# Nanobody swaps against a Shewanella NIPSNAP domain protein

The target is a NIPSNAP domain-containing protein from Shewanella, and the sequence used here may be one domain of it.

Target sequence: MNVTCHVKYIINPDMIEEFEHYAQLWIPLVEKFGGQHHGYFLPSEGANDIALALFSFPSLADYETYRNESANDADCLAAFDYAKKHKFILRYERNFMRPILN

The site spans a helical surface (including L60, E64, R67, N68, A71, F80, A83 and K84), a loop from K87 to I89, and a strand from L90 to F96. The binder is a nanobody (VHH).

Starting design: QVQLVETGGGLVQAGGSLRLSCVASGGIFSLMDLGWFRQAPGKERDFVAGIFWNNDFTYYQDSVKGRFTISRDNAKNTVYLQMNSLKPEDTAVYYCKAEQFDLDEDLEFLLVWGRGTLVTVSS

Co-folded model of the target and the binder:
């Protein structure tokens, strides 16, 4: 795995349980398309509205294949619809990083 | 409904340059993630370059790093691909892609492709 996608979410702090359910859907979905999910990280102490996700792919090309195929996958569409219905994600930001993992 | 139209393709000699343009209509361009892909005859569509809406972060396939530059002009609803030091292996149909994730509208995860523009690099 040569690239890690870091996603920072600003979430509605009254809807942490809904966000947690969304995160649980996405962990296996990223792996379905060849990614390695490193987990979601939810608010604990400090800011009450920041969540992070980290997952890796062998390359940026593999990440882009995942995005293209997820747009037509029924399980991914259902997860997006869940987020649309509940509106717990207020903003997000993505960055690609070089992993150093043990 | 988002639509994408690419222009700027053509025939160019190796070592030359081209600039591709992709004009978007519909949607909110400043909230789109944008990218360029290419498909050579008999091959799958390959990623070339991308740019994120929220921080204008650019990223490139290794084979084009240092030669190609993606950029956007939100005032013109246009994403560009500047291609320098072109090689015969860059010959392909180049496609623009837009991805919009808007949680507050009639949500579809919108992934839209342009019709493509042919780039031919002769030796």
């Amino acid at each position: 795995m040569n690239v890690t996608c870091h996603v920072k979410y600003i979430i509605n702090p009254d809807m942490i349980e809904e966000f947690e359910h969304y995160a649980q859907l996405w962990i296996p979905l990223v792996e379905k398309f060849g990614g390695q999910h490193h987990g979601y990280f939810l608010p604990s102490e400090g800011a009450n509205d920041i969540a992070l996700a980290l997952f890796s792919f062998p390359s940026l090309a593999d990440y882009e294949t995942y995005r293209n195929e997820s747009a037509n996958d029924a399980d991914c569409l259902a997860a997006f619809d869940y987020a649309k219905k509940h509106k717990f994600i207020l903003r997000y930001e993505r960055n690609f990083m070089r992993p150093i993992l043990n | 409904q988002v639509q994408l139209v690419e222009t700027g393709g053509g025939l160019v000699q190796a070592g030359g340059s081209l600039r591709l343009s992709c004009v978007a209509s519909g949607g909110i361009f400043s909230l789109m993630d944008l990218g360029w892909f290419r498909q050579a005859p008999g091959k799958e569509r390959d990623f070339v370059a991308g740019i994120f809406w929220n921080n204008d972060f650019t990223y490139y396939q290794d084979s084009v790093k240092g030669r190609f530059t993606i950029s956007r002009d939100n005032a013109k609803n246009t994403v560009y691909l500047q291609m320098n030091s072109l090689k015969p292996e860059d010959t392909a149909v180049y496609y623009c892609k837009a991805e919009q994730f808007d949680l507050d509208e009639d949500l579809e995860f919108l992934l839209v492709w342009g019709r493509g523009t042919l780039v031919t690099v002769s030796s």

Numbering runs sequentially along each chain and follows no antibody scheme. Below, target residues are labelled as such, and all others belong to the binder. All structures and changes in binding are computed predictions, unconfirmed by measurement. Each mutant is built on the best design so far and compared with it.

## N55→T

If we introduce N55→T, we see looser predicted binding. In CDR2, N55 hydrogen-bonds to target N95. Threonine is shorter and branched and may not reach that partner, but the mutant has no reliable pose in which to check. N55 stays.

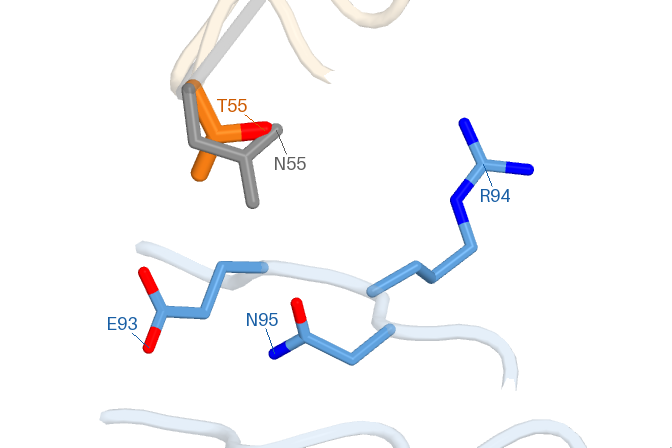
N55→T beside target E93, R94 and N95, with the old side chain gray, the new one orange and target residues blue. Each close-up shows one of several predicted models, with close polar atoms joined by dashes; a bond that most other predictions lack is treated as absent in the text.

## F52→Y

For binding to the target, F52→Y is predicted to be about neutral. F52 in CDR2 rests against target R94 and F96. Tyrosine keeps those contacts and adds a hydrogen bond to target E64, which may only repay the cost of taking its hydroxyl out of water. The swap is not kept.

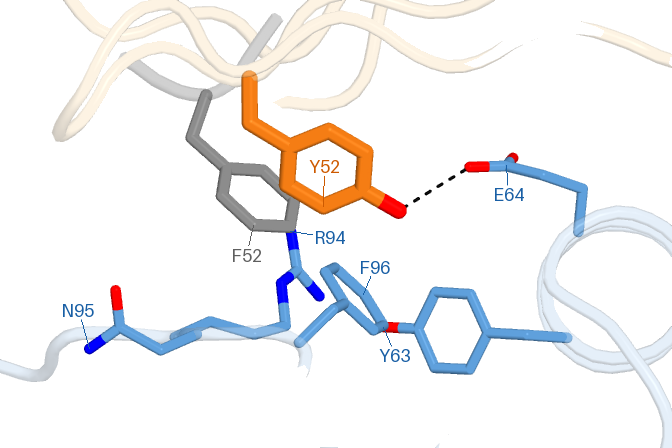
F52→Y with target E64, R94 and F96.

## N54→S

After N54→S, the predicted affinity is higher. N54 in CDR2 lies against target E93, whereas serine only grazes target Y92, E93 and R94. Neighbouring N55 now settles against target E93, so the smaller side chain may let the loop fit the strand better. S54 is carried forward.

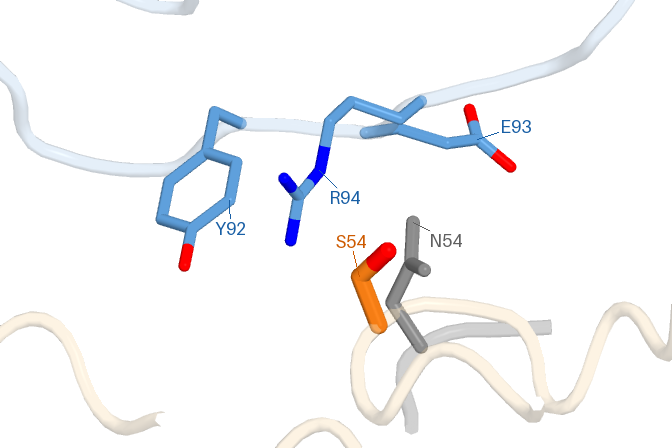
N54→S beside target Y92, E93 and R94.

## F52→G and D104→N

The mutant with F52→G and D104→N shows a large loss in predicted affinity. Glycine gives up the packing against target R94 and F96, and N55 loses its packing on target E93 and its hydrogen bond to the backbone of target R94. Position 104 in CDR3 has no lasting contact before or after. The contacts point toward the glycine, but the swaps are not separated. Both are dropped.

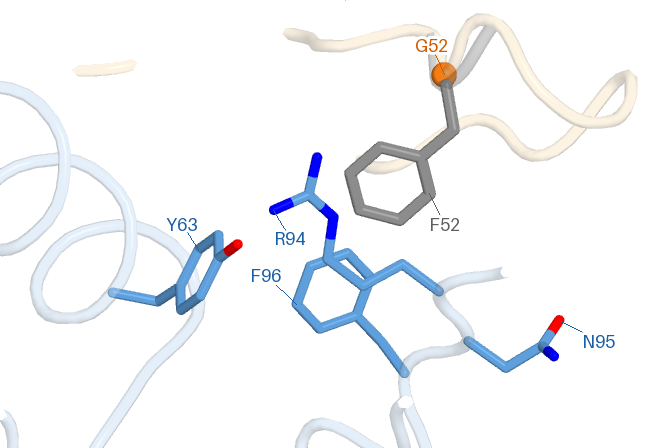
F52→G with target Y63, R94, N95 and F96.

## D33→Y and S54→E

If we introduce D33→Y and S54→E, modelled binding is far looser, and the binder cannot be placed with confidence. Tyrosine removes the charge with which D33 in CDR1 forms a salt bridge to target R94. Glutamate puts an acid where S54 brushes the acidic target E93. Either could hurt, and neither is kept.

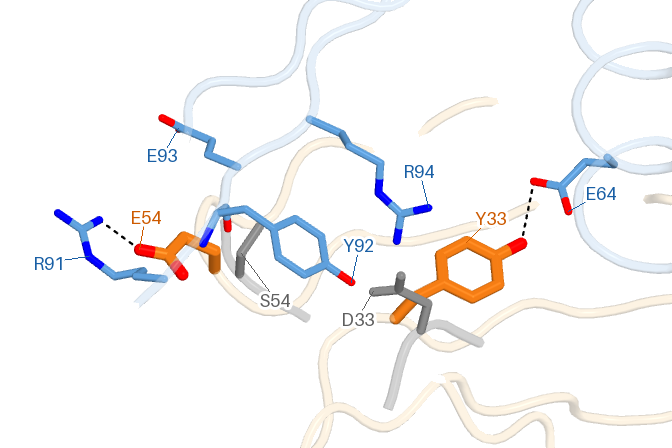
D33→Y and S54→E with target E64, Y92, E93 and R94.

## K97→M

For binding to the target, K97→M is predicted to be very harmful. K97 in CDR3 forms a salt bridge with target E64 and a hydrogen bond with target N68. Methionine has a similar length but lacks the charged amine, which probably explains the loss, although no dependable pose emerges. K97 stays.

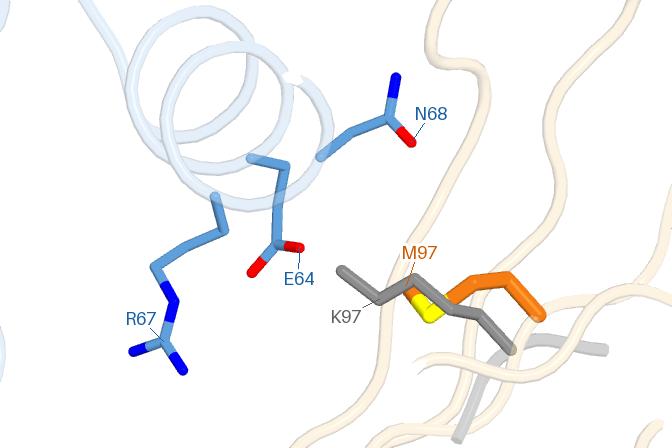
K97→M beside target E64, R67 and N68.

## F57→M, E99→T and F109→V

After F57→M, E99→T and F109→V, the computed affinity is much lower. In CDR2, methionine keeps the contact of F57 with target F96 and adds target N95. In CDR3, threonine reduces the salt bridge between E99 and target R67 to a glancing touch, and D33 picks up that arginine. Position 109 has no persistent contact in either model. The lost E99 pairing is a plausible cause, but it is not isolated. All three swaps are discarded.

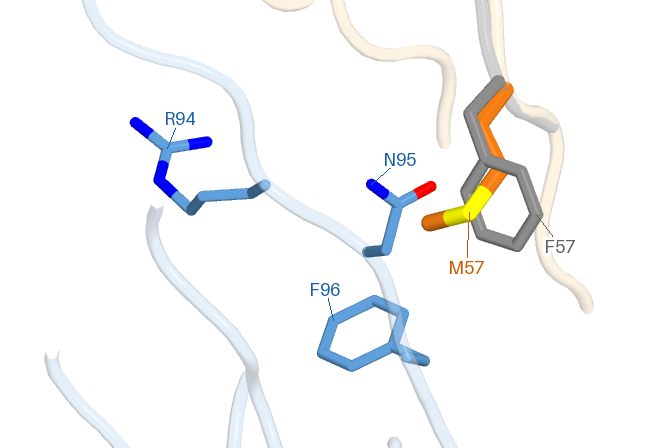
F57→M beside target R94, N95 and F96.

## F52→H

The F52→H mutant shows a large loss in predicted affinity. Histidine offers a smaller, more polar ring where phenylalanine meets target R94 and F96. Its pose is too uncertain for contacts to explain the drop. The swap is set aside.

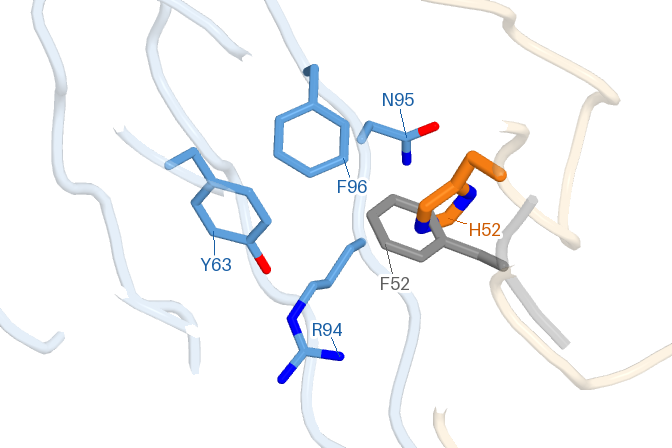
F52→H with target Y63, R94, N95 and F96.

## L107→Y

If we introduce L107→Y, we see tighter predicted binding. L107 in CDR3 only skims target K84. Tyrosine lies across target A83, K84, K87 and I89 and hydrogen-bonds to the backbone of target K87 and I89. A broad ring with a polar tip seems well suited to this junction of helix and loop.

Elsewhere, L103 gains packing on target R91 and E108 forms a salt bridge with target K84, while L111 leaves target N68. Y107 is carried forward.

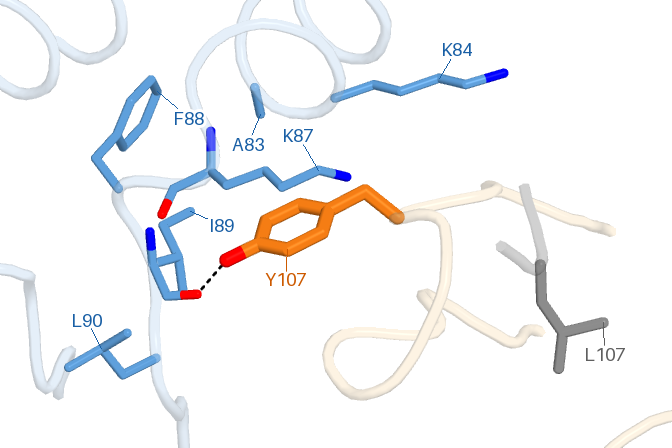
L107→Y with target A83, K84, K87 and I89, the old binder overlaid on the new pose.

## F52→I and F109→R

For binding to the target, F52→I with F109→R is predicted to be very damaging, and no trustworthy pose results. Isoleucine replaces the ring lying against target R94 and F96. In the best design so far, F109 in CDR3 covers target A71 and F80, a nonpolar patch that may take poorly to arginine. The loss cannot be assigned to either swap, and both are dropped.

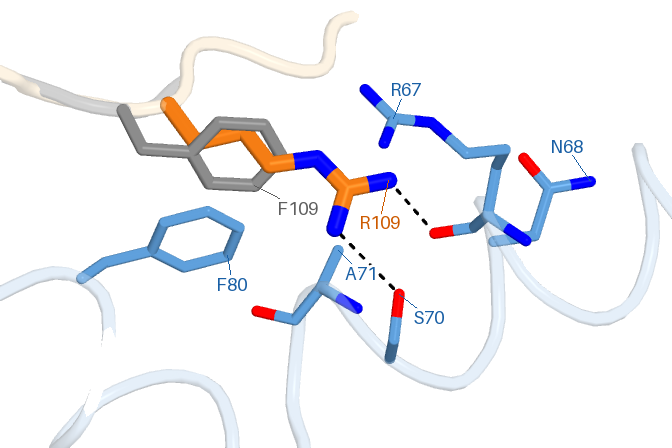
F109→R with target R67, N68, A71 and F80.

## Y59→W and L111→F

After Y59→W and L111→F, the expected affinity is much lower. Y59 in CDR2 contacts target L60, E64 and F96 and hydrogen-bonds to that glutamate, while L111 in CDR3 touches target A71. Both swaps add bulk, and tryptophan lacks the hydroxyl. Crowding or a lost bond could be responsible, but the mutant's placement is unresolved. Neither is kept.

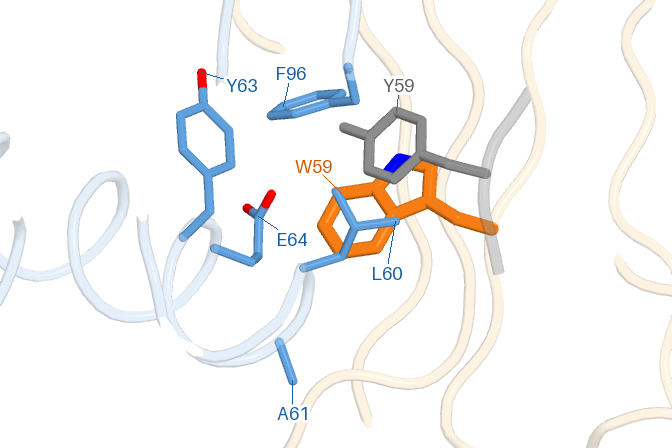
Y59→W among target L60, A61, E64 and F96.

## F101→W

The F101→W mutant shows a gain in predicted affinity. In the best design so far, F101 in CDR3 rests on target A83. Tryptophan also reaches target F80, I89 and Y92, so its larger ring probably fills this hydrophobic patch more fully. E108 gains packing against target K84, while W53 loses its packing on target Y92 and Y107 its bond to the backbone of target K87. W101 is carried forward.

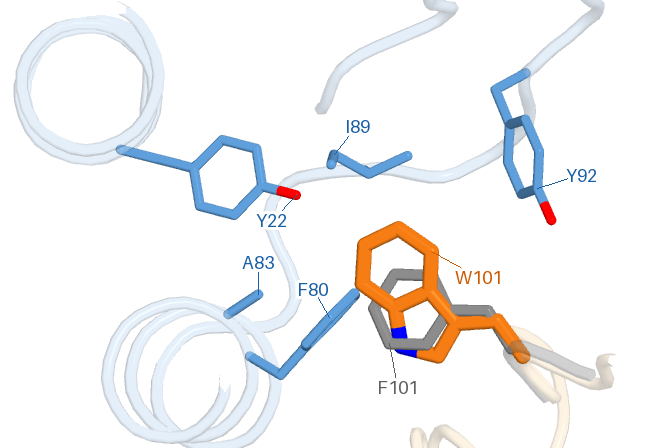
F101→W among target Y22, F80, A83, I89 and Y92.

## W53→G and D56→N

If we introduce W53→G and D56→N, modelled binding is tighter. Both sit in CDR2. W53 only brushes target Y92, glycine has no stable contact, and position 56 has none before or after. The contacts do not explain the gain, though altered loop flexibility or charge might. Both swaps are carried forward.

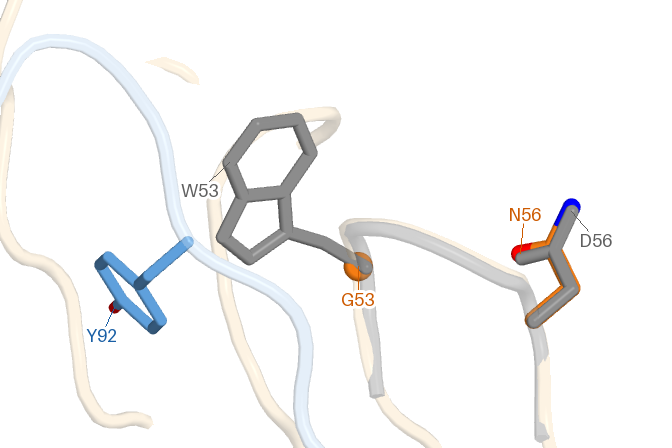
W53→G and D56→N with target Y92.

## Y107→D

For binding to the target, Y107→D is predicted to be harmful. Aspartate trades the ring's packing on target A83, K84, K87 and I89, and its bond to the backbone of target I89, for a backbone hydrogen bond with target K84. L103 also loses target R91 and Y92, and E108 its salt bridge, although N55 gains a bond to target N95. The ring may help seat the surrounding loop. Y107 stays.

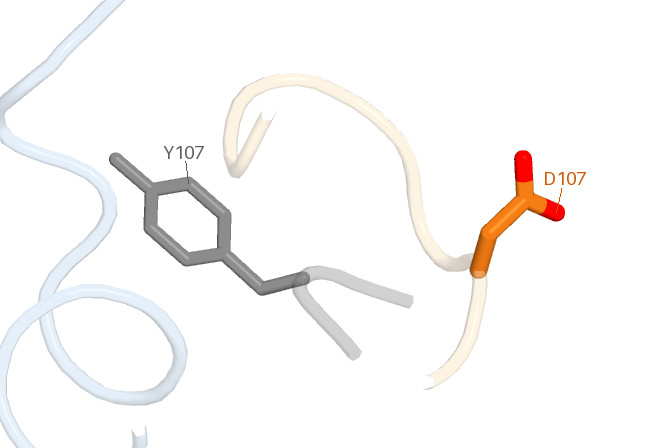
Y107→D, with the old binder overlaid on the new pose and no target residue near enough to draw.

## F52→Y and Y59→M

After F52→Y and Y59→M, the predicted affinity is much lower. Methionine still touches target L60 and F96 but loses the hydrogen bond to target E64. Y52 bonds to that glutamate and stops packing against target R94. N55 loses its hold on target E93 and the backbone of target R94, while E99 gains a salt bridge to that arginine. Since F52→Y alone is about neutral in an earlier design, Y59→M or the combination is the likelier cause. Neither is kept.

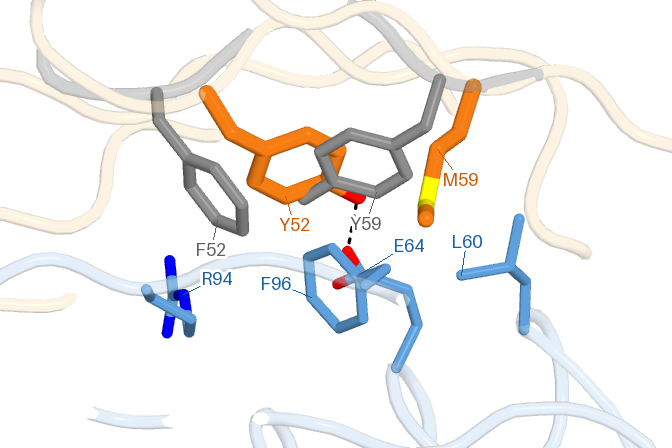
F52→Y and Y59→M with target L60, E64, R94 and F96.

## K97→Q

The K97→Q mutant shows a large loss in computed affinity. Glutamine keeps the hydrogen bond to target N68 but cannot form the salt bridge with target E64. Other contacts shift too: F47 leaves target A61, and E99 loses packing on target R67 while pairing with target R94. Together with the methionine result, this suggests that the positive charge matters. K97 stays.

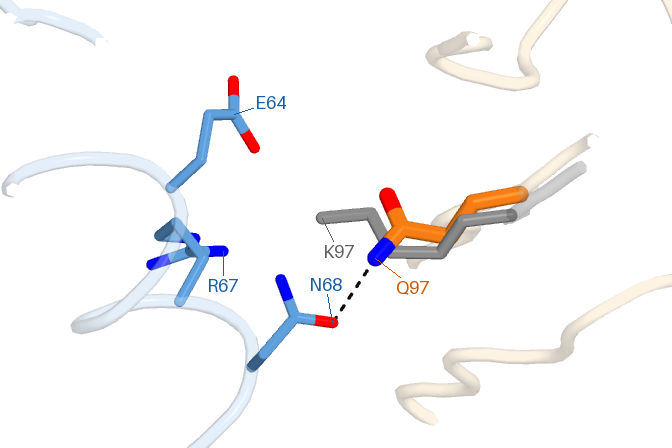
K97→Q beside target E64, R67 and N68.

## I28→T, F52→N and Q100→L

If we introduce I28→T, F52→N and Q100→L, we see tighter predicted binding. Positions 28 in CDR1 and 100 in CDR3 make no sustained contact in either form, and N52 merely grazes target R94, giving up the ring's packing on target R94 and F96.

N55 exchanges its packing on target E93 and its bond to the backbone of target R94 for a bond to target N95. F57 gains target N95, and L103 gains target I89. The loops may be settling differently, but no single swap can take the credit. All three are carried forward.

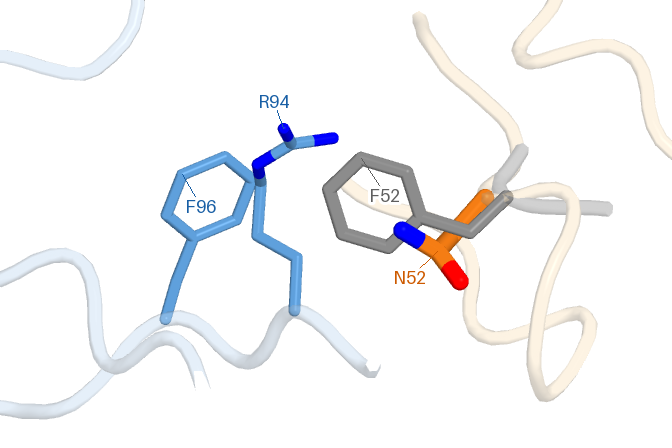
F52→N beside target R94 and F96.

## Y107→L

For binding to the target, Y107→L is predicted to be very harmful. Leucine still meets target K84 and K87 but loses target A83 and I89, including the backbone hydrogen bond. L103 leaves target Y92 and D104 loses a salt bridge with target R91, although N52 gains a bond to the backbone of target R94. A smaller, purely nonpolar side chain appears insufficient here. Y107 stays.

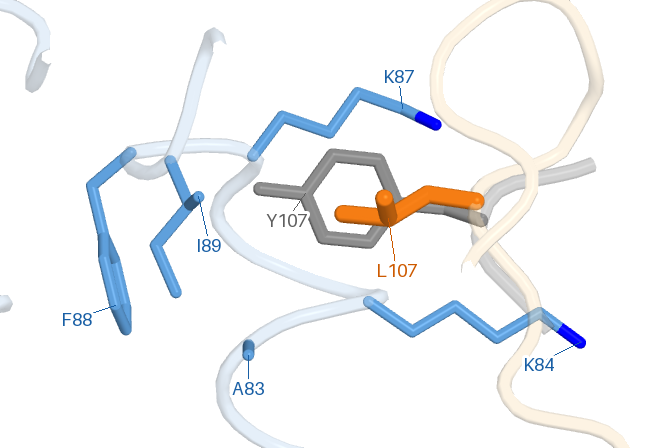
Y107→L with target A83, K84, K87 and I89.

## N55→R, D104→Y and L111→R

After N55→R, D104→Y and L111→R, the predicted affinity is much lower, with no convincing pose. The swaps replace residues that hydrogen-bond to target E93 and N95 (N55), pair with target R91 (D104) and rest on target A71 (L111). They also make the binder more positive opposite several target arginines. Any of these changes could contribute, and none is kept.

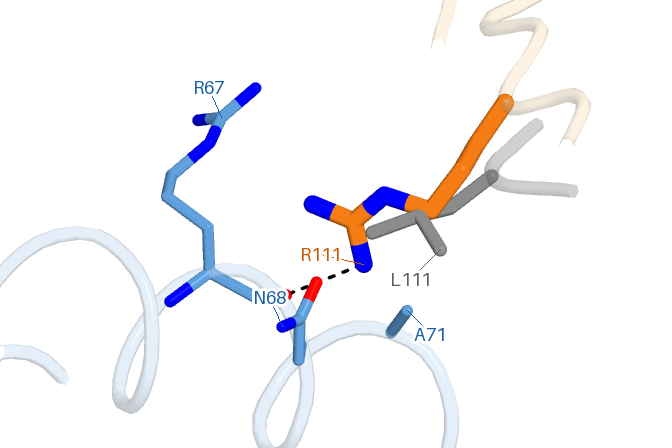
L111→R beside target R67, N68 and A71.

## The resulting design

The best design overall carries I28→T, F52→N, W53→G, N54→S, D56→N, Q100→L, F101→W and L107→Y. It is predicted to bind far better than the start, and its interface is modelled with confidence.

Final design: QVQLVETGGGLVQAGGSLRLSCVASGGTFSLMDLGWFRQAPGKERDFVAGINGSNNFTYYQDSVKGRFTISRDNAKNTVYLQMNSLKPEDTAVYYCKAELWDLDEDYEFLLVWGRGTLVTVSS

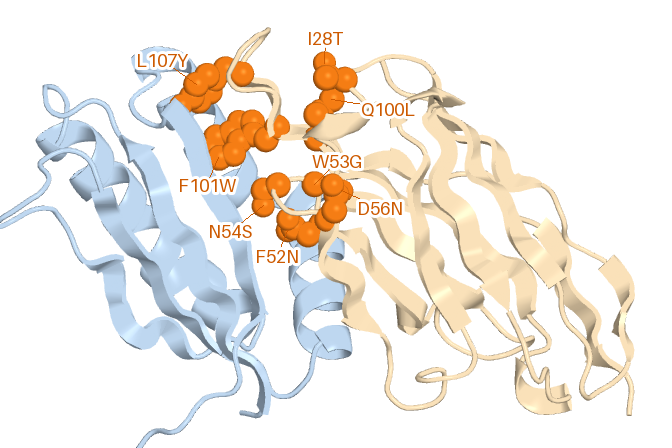
The whole final complex, with the target pale blue, the binder pale orange and side chains that differ from the start as orange spheres.

## What this target wants from a binder

The predictions favor large aromatics in CDR3: tryptophan at 101 for target F80, A83, I89 and Y92, and tyrosine at 107 to cover the adjoining loop and bond to its backbone. Leucine and aspartate both do worse at 107.

They also favor matched charges, most clearly K97 against target E64, where both neutral replacements are costly. D33, E99, D104 and E108 pair with target R94, R67, R91 and K84 respectively, though none is tested alone.

In CDR2, the predictions favor a small serine at 54 and a hydrogen-bonding asparagine at 55, with less direct support for F57 and Y59 against target F96. Position 52 follows no simple rule: tyrosine matches phenylalanine, histidine does far worse, and asparagine appears in an improved combination.

L103, F109 and L111, with framework F37, F47 and W113, supply further packing. On the evidence of combined swaps only, the predictions argue against an acid at 54 facing target E93, and against arginine at 109 or 111 near target A71.